Mutations in a minibinder designed against a tail assembly chaperone

A tryptophan on one of the target's helices marked the binding site on this tail assembly chaperone. Beside it ran a hydrophobic surface of methionines, branched side chains and aromatic rings, bordered by charged residues. Nothing was measured in the laboratory: every structure and outcome below was computed.

Target sequence: MVRTITVDGKEVTFRASAAIPRMYRMKFRRDIMQDMREIDQATRGRSIPPRLLEAFENMAFLMAKHADPKGVPDTVEAWLDGFETFSIYEIFPIIAELWAVNMETVADSKKKFAAANGK

Starting binder sequence: DEENKELSFLLFRIIIRLLLIAAENMSPEELKKMLNSPMFKRAKELAKFFAENNSDFDIKDFLYEIIKDNKNGKSVELIELILDLAVADKKDKQ

The 94-residue binder laid its first helix along this surface, with its third helix alongside. Each variant was made from, and compared with, the best design so far, called the incumbent. Mutations always refer to the binder.

Leu10→Phe + Leu11→Met, in the first helix, was predicted to bind far worse. Phe10 kept the leucine's contacts with target Met36, Arg37 and Asp40, while Met11 stayed against target Phe92 and Trp99 but exchanged Met36 for Ile95. A bulky ring beside a more flexible chain may have fitted this hydrophobic stretch less snugly, though either mutation could have been responsible.

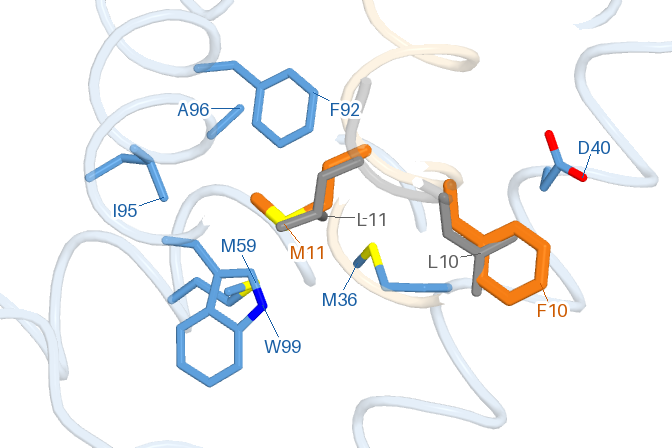
Leu10→Phe + Leu11→Met near target Met36, Asp40, Phe92 and Trp99, with old side chains in gray, new ones in orange and target residues in blue. In every panel, a dashed line is a polar contact in that particular model; the text counts only contacts that most of the models share.

Predicted affinity decreased with Asp1→Ser + Arg13→Met. Two salt bridges disappeared, one from the binder's N-terminus to target Lys110 and one from position 13 in the first helix to target Asp40. Methionine, which has much of arginine's length but no charge, only grazed Asp40.

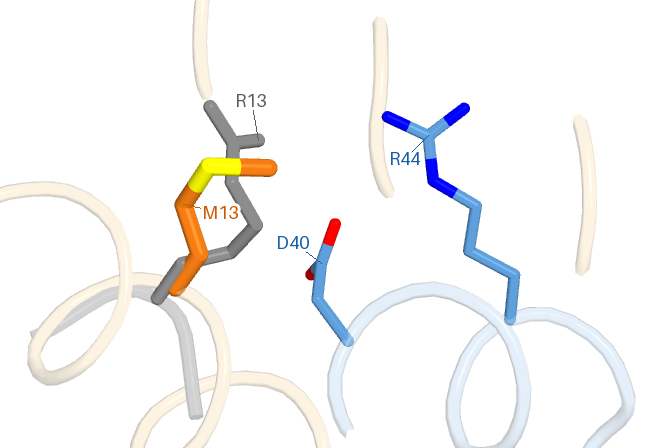
Arg13→Met beside target Asp40 and Arg44.

Ala22→Val + Phe49→Met underperformed in silico. Val22, late in the first helix, still met target Tyr89. In the third helix, Met49 kept target Ala100 and Val101 but lost Glu104, suggesting that it covered this patch less fully than the aromatic ring.

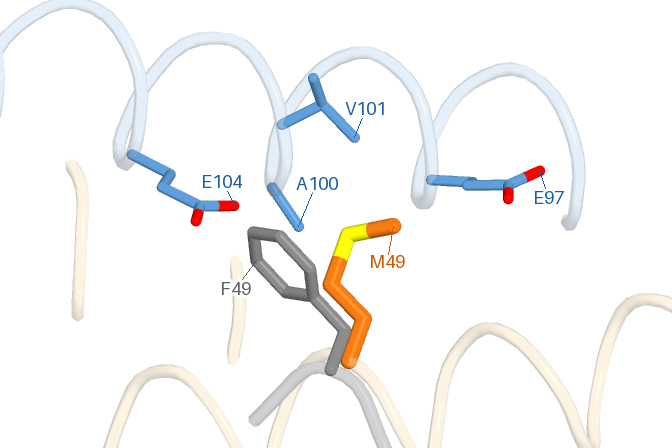
Phe49→Met near target Ala100, Val101 and Glu104.

Arg17→Tyr + Glu24→Asp, both in the first helix, was inferior by the score. Tyr17 lay against target Thr43 and Arg44 without the arginine's salt bridge to Asp40. The shorter Asp24 still paired with target Arg46 but no longer packed against it. The costs of these changes could not be separated.

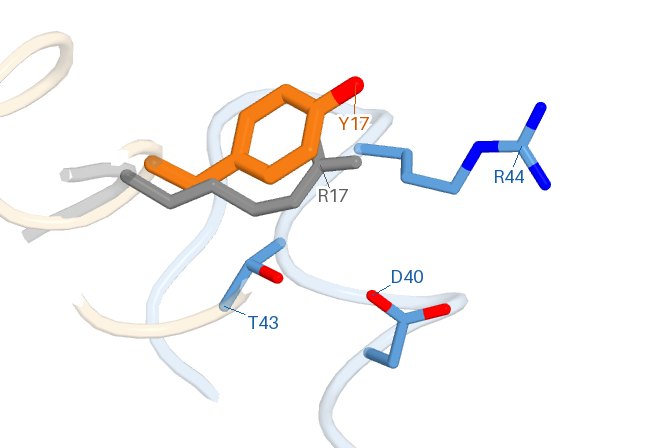
Arg17→Tyr beside target Asp40, Thr43 and Arg44.

Leu10→Ile + Ala22→Gly was predicted to be tolerated, with no real change, and was not adopted. Isoleucine, the same size as leucine, preserved the contacts with target Met36, Arg37 and Asp40. Gly22 nearly lost touch with target Tyr89, so the alanine's methyl group apparently contributed little.

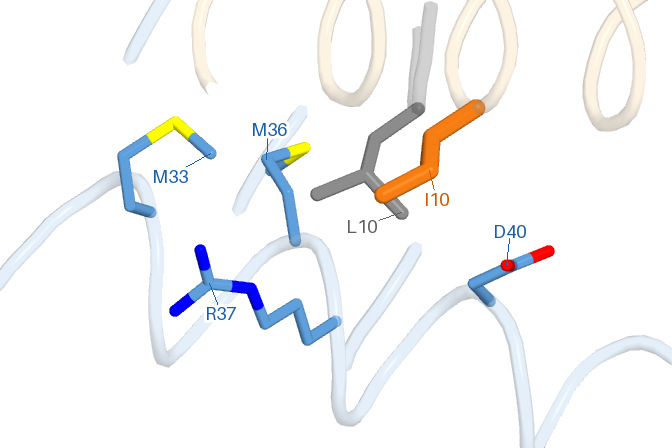
Leu10→Ile near target Met36, Arg37 and Asp40.

Ile15→Leu + Asp89→Ala was predicted to bind better and became the incumbent. In the first helix, Leu15 retained target Phe92 and Pro93 and gave up Ala96. Binder position 89, in the fifth helix, had no stable target contact before or after. The contacts did not explain the gain, although leucine and alanine both suit helices better than the residues they replaced.

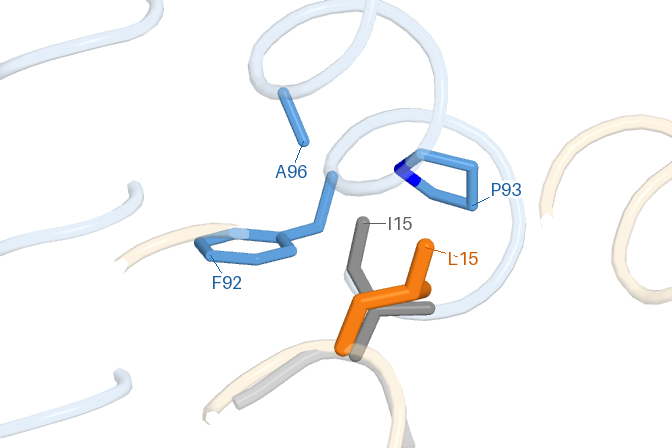
Ile15→Leu near target Phe92, Pro93 and Ala96.

With Ile14→Ala + Ala22→Asn, predicted affinity fell sharply. From the middle of the first helix, Ile14 had reached target Ile39, Asp40, Leu52 and Phe92, whereas alanine touched only Phe56. Asn22 remained against target Tyr89. A gap in the hydrophobic core was the likeliest cause, though the polar asparagine may have added to it.

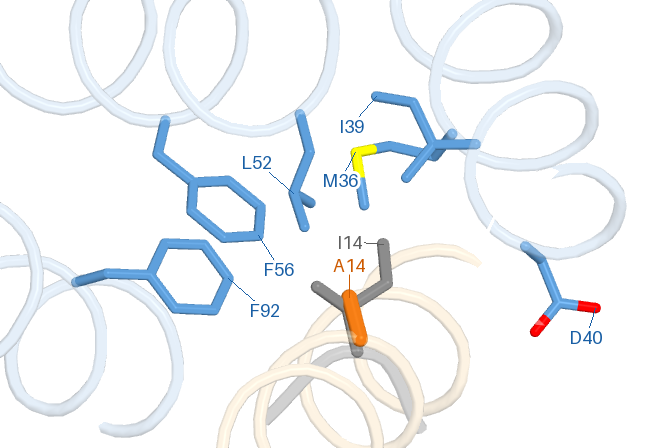
Ile14→Ala among target Ile39, Leu52, Phe56 and Phe92.

Lys5→Ile + Met39→Trp was predicted to be damaging. Ile5, early in the first helix, packed against target Met103, which lysine had only brushed. In the third helix, Trp39 kept target Pro93 but lost Tyr89, perhaps because the rigid ring could not follow methionine's path between them.

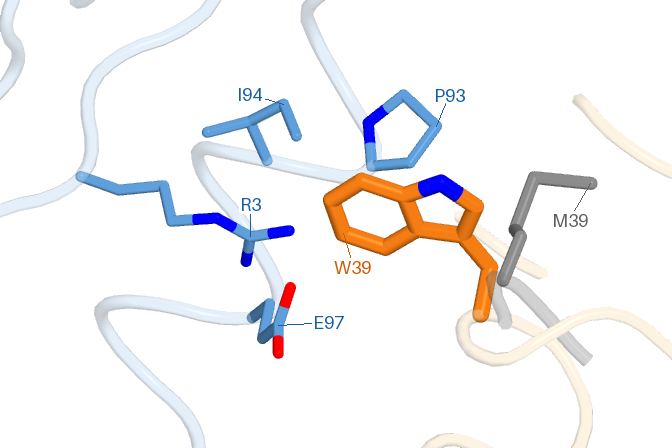
Met39→Trp near target Pro93 and Ile94, with the old binder laid onto the new pose.

Leu18→Trp + Asn70→Trp also underperformed in silico. In the first helix, Trp18 kept the leucine's contacts with target Ile48, Leu52, Ile88, Tyr89 and Phe92 and added Leu53, while Trp70 in the fourth helix reached target Arg46. However, binder Ala22, Glu24 and Asn53 all lost packing, so the added bulk may have displaced other parts of the interface.

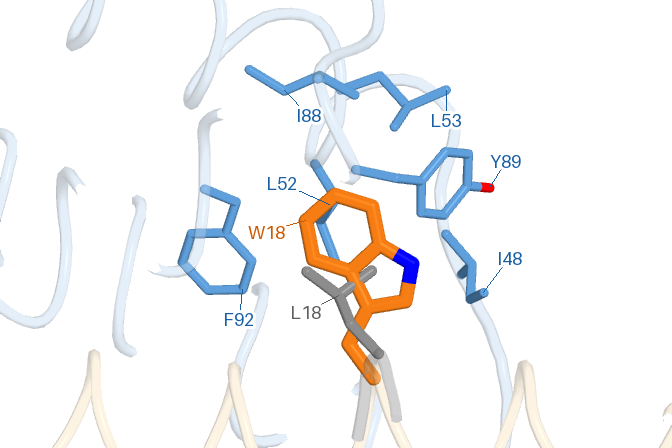
Leu18→Trp among target Ile48, Leu52, Leu53, Ile88, Tyr89 and Phe92.

Arg13→Met + Leu18→Ile was far inferior by the score. The salt bridge to target Asp40 was lost again, and Ile18, which branches closer to the backbone than leucine, no longer reached target Ile48 or Ile88. The drop exceeded that of the earlier Met13 variant, hinting that shape at position 18 mattered, although the incumbent and the accompanying mutation both differed.

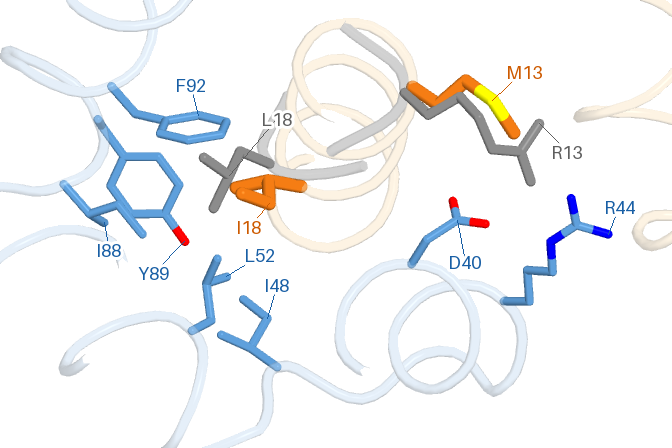
Arg13→Met + Leu18→Ile near target Asp40, Ile48, Leu52 and Ile88.

Asp1→Val + Arg42→Asp was predicted to bind worse. Position 1 had no stable contact in either the incumbent or the variant. In the third helix, Arg42 had packed on target Pro93 and Ile94 and formed a salt bridge with Glu97, despite lying near target Arg3. Aspartate lost Ile94 and placed a negative charge near Glu97, plausibly replacing attraction with repulsion.

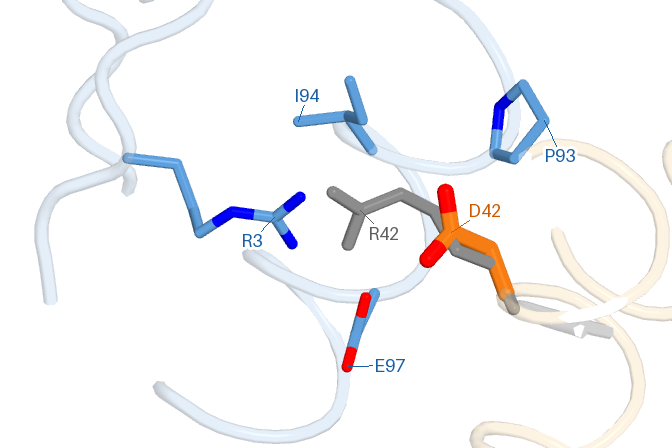
Arg42→Asp near target Arg3, Pro93, Ile94 and Glu97.

Arg17→His + Arg42→Ile outperformed the incumbent in silico and replaced it. His17 kept target Thr43, giving up the salt bridge to Asp40 and hydrogen bonds to the target backbone. Ile42 packed on target Pro93, Ile94 and Glu97. Both arginines had sat near positive charges, target Arg44 and Arg3 respectively, and relief from that repulsion may have helped. Neither mutation could be credited alone, but the two salt bridges were dispensable here, so their loss probably did not fully explain the earlier Tyr17 and Asp42 results.

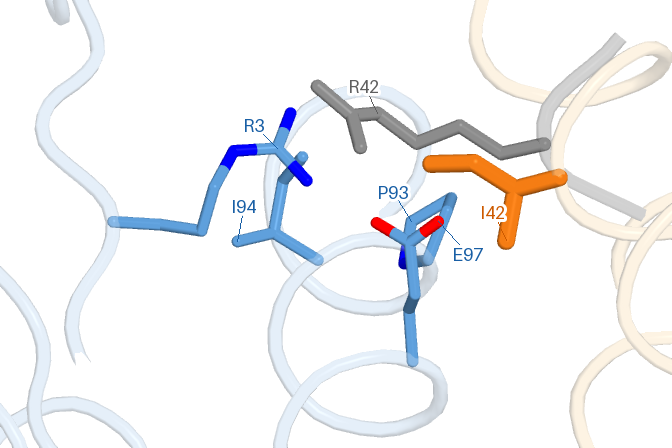
Arg42→Ile near target Arg3, Pro93, Ile94 and Glu97.

Asn4→Leu + Asn54→Ser left predicted affinity essentially unchanged and was not kept. Near the start of the first helix, Leu4 lost a backbone hydrogen bond to target Trp99 but packed on Ala18, Pro21, Trp99 and Met103. Binder Leu7 and Ser8 lost contacts, possibly offsetting this gain. Loop position 54 made no lasting target contact as either residue.

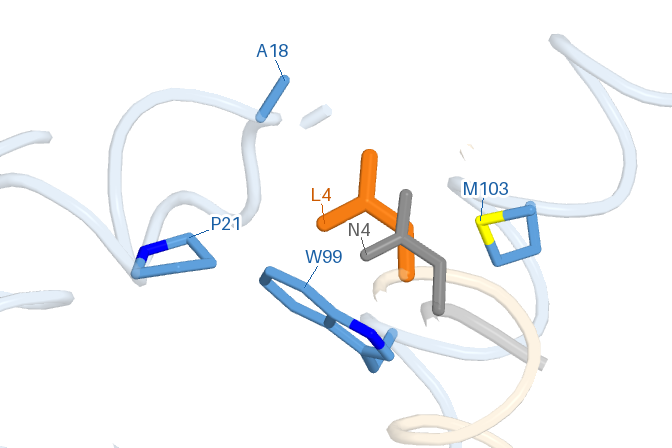
Asn4→Leu near target Ala18, Pro21, Trp99 and Met103.

Leu7→His + Glu24→Trp was predicted to be severely damaging. The variant could not be placed reliably on the target, so its contacts were unknown. In the incumbent, Leu7 nestled among target Ile32, Met33, Met36 and Trp99, a poor setting for polar histidine, and Glu24 formed a salt bridge with target Arg46 that tryptophan could not make. Either change may have undermined the pose.

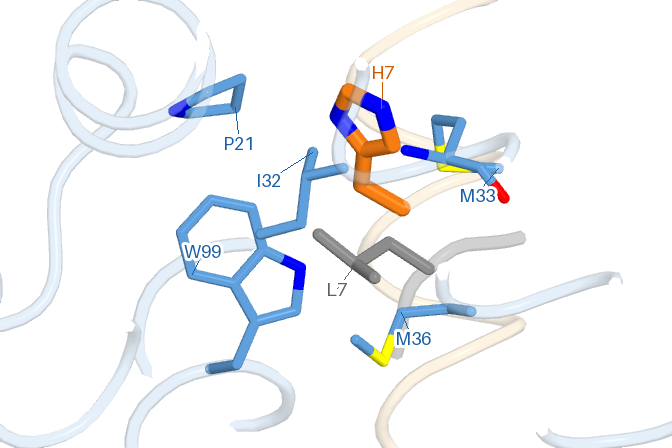
Leu7→His near target Ile32, Met33, Met36 and Trp99, with the variant laid onto the earlier design's pose.

Predicted affinity decreased for Met39→Gln + Glu45→Arg, both in the third helix. The polar Gln39 kept target Pro93 but traded Tyr89 for Glu90. Arg45 turned a like-charge encounter with target Glu97 into a salt bridge, yet also approached target Arg3, which may have cancelled the benefit.

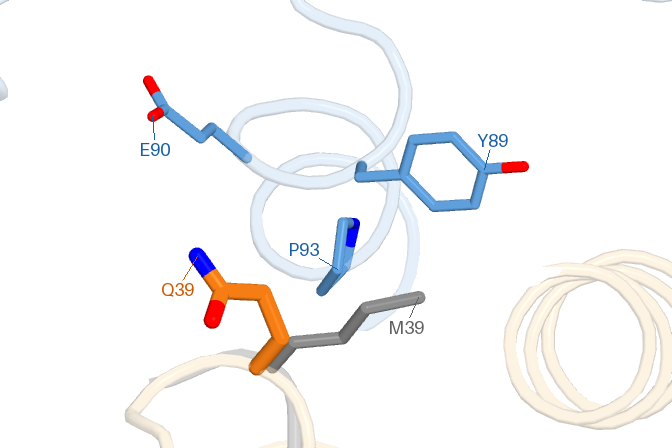
Met39→Gln near target Tyr89, Glu90 and Pro93.

Glu45→Leu + Phe49→Val was inferior by the score. Leu45 removed the negative charge near target Glu97 and packed against that residue. Val49, however, had no persistent contact where phenylalanine had covered target Ala100 and Glu104, and was probably too short to span the gap.

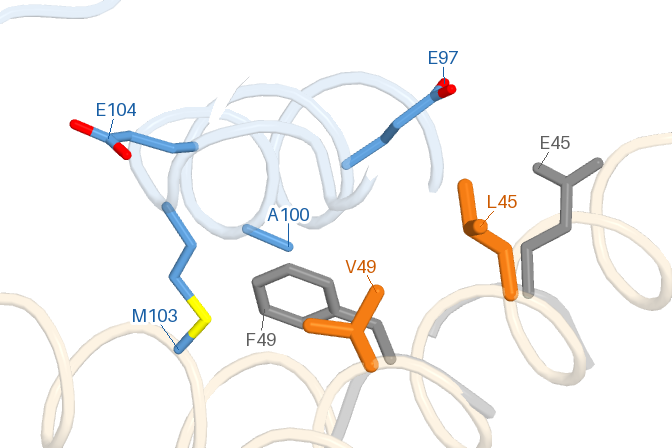
Glu45→Leu + Phe49→Val near target Glu97, Ala100 and Glu104.

Asn4→Ala + Glu45→Leu was predicted to bind worse. Ala4 preserved both the backbone hydrogen bond to target Trp99 and the packing on Met103, while Leu45 only skimmed target Glu97. The contacts offered no clear explanation, but with Phe49 intact, this result left open whether Leu45 had contributed to the preceding loss.

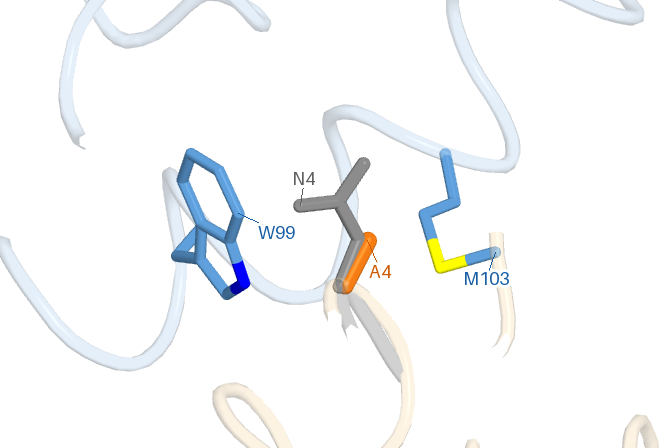
Asn4→Ala beside target Trp99 and Met103.

Asn4→His + Phe49→Gly underperformed in silico. His4 added a hydrogen bond to the backbone of target Trp99 and packed on Trp99, Asn102 and Met103. Gly49 lost its hold on the target, and neighbouring binder Leu46 lost target Ala96 and Glu97. Replacing the ring with glycine, which also tends to loosen helices, probably outweighed any gain at position 4.

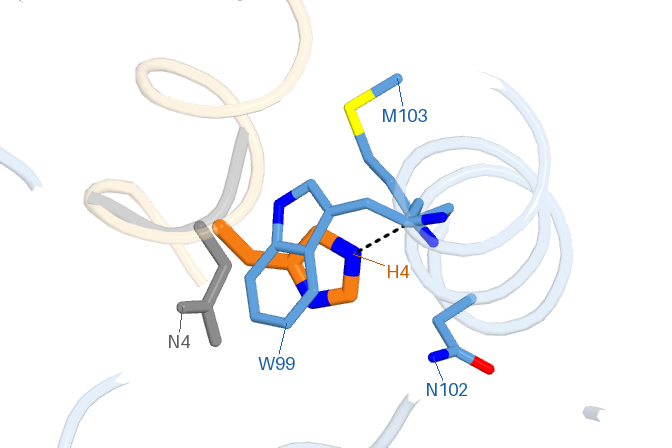
Asn4→His beside target Trp99, Asn102 and Met103.

Met39→Ile + Glu45→Arg was predicted to be damaging. Arg45 again paired with target Glu97 while lying near Arg3. Ile39 was hydrophobic but, like tryptophan and glutamine there, kept target Pro93 and missed Tyr89. Methionine's slender, flexible chain seemed best suited to bridging the two, although no variant changed it alone.

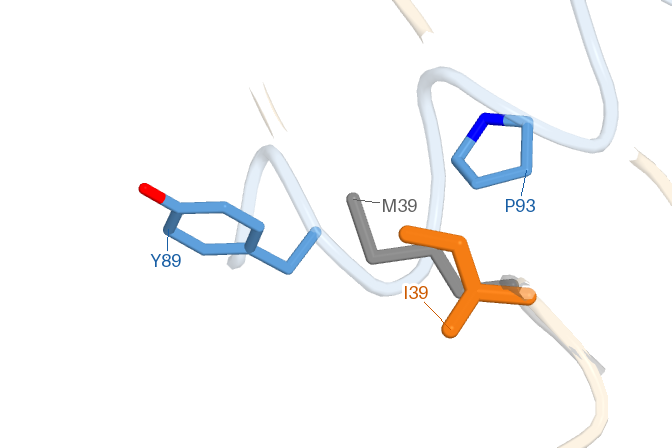
Met39→Ile near target Tyr89 and Pro93.

The best design carried Ile15→Leu + Arg17→His + Arg42→Ile + Asp89→Ala. It was predicted to bind far better than the starting design, with a confidently modelled interface.

Final binder sequence: DEENKELSFLLFRILIHLLLIAAENMSPEELKKMLNSPMFKIAKELAKFFAENNSDFDIKDFLYEIIKDNKNGKSVELIELILDLAVAAKKDKQ

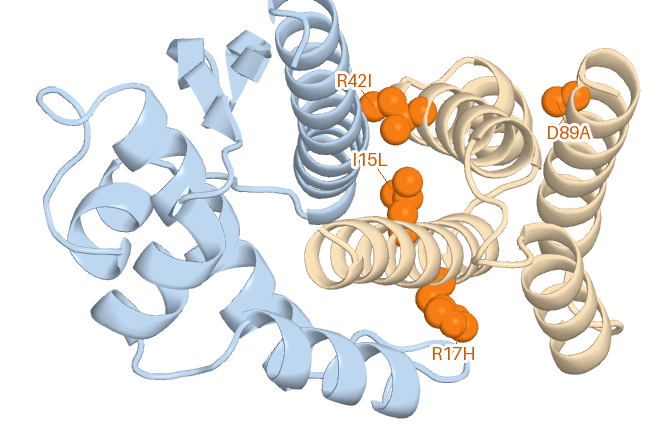
The whole final complex, with the target in pale blue, the binder in pale orange and the side chains that differ from the start as orange spheres.

Because mutations came in pairs, the preferences at individual positions remained inferences. For this target, the predictions favored a first helix with medium-sized aliphatic side chains: Leu7 and Leu11 against target Met36 and Trp99, leucine or isoleucine at position 10, and Ile14, Leu15 and Leu18 around target Phe92. At the rim they favored keeping binder Arg13 opposite target Asp40 and binder Glu24 opposite target Arg46, with histidine at position 17 and a small residue at position 22. In the third helix they favored Met39 spanning target Tyr89 and Pro93, the uncharged Ile42 on target Pro93 and Ile94, and the ring of Phe49 over target Ala100 and Glu104.

The predictions disfavored shrinking, enlarging or adding polarity to the core side chains, as well as placing aspartate at position 42 or shortening position 49. No variant that replaced binder Glu45 came out ahead, despite its proximity to target Glu97. Overall, the modelled interface appeared to reward well-matched hydrophobic shapes more than added bulk or extra salt bridges.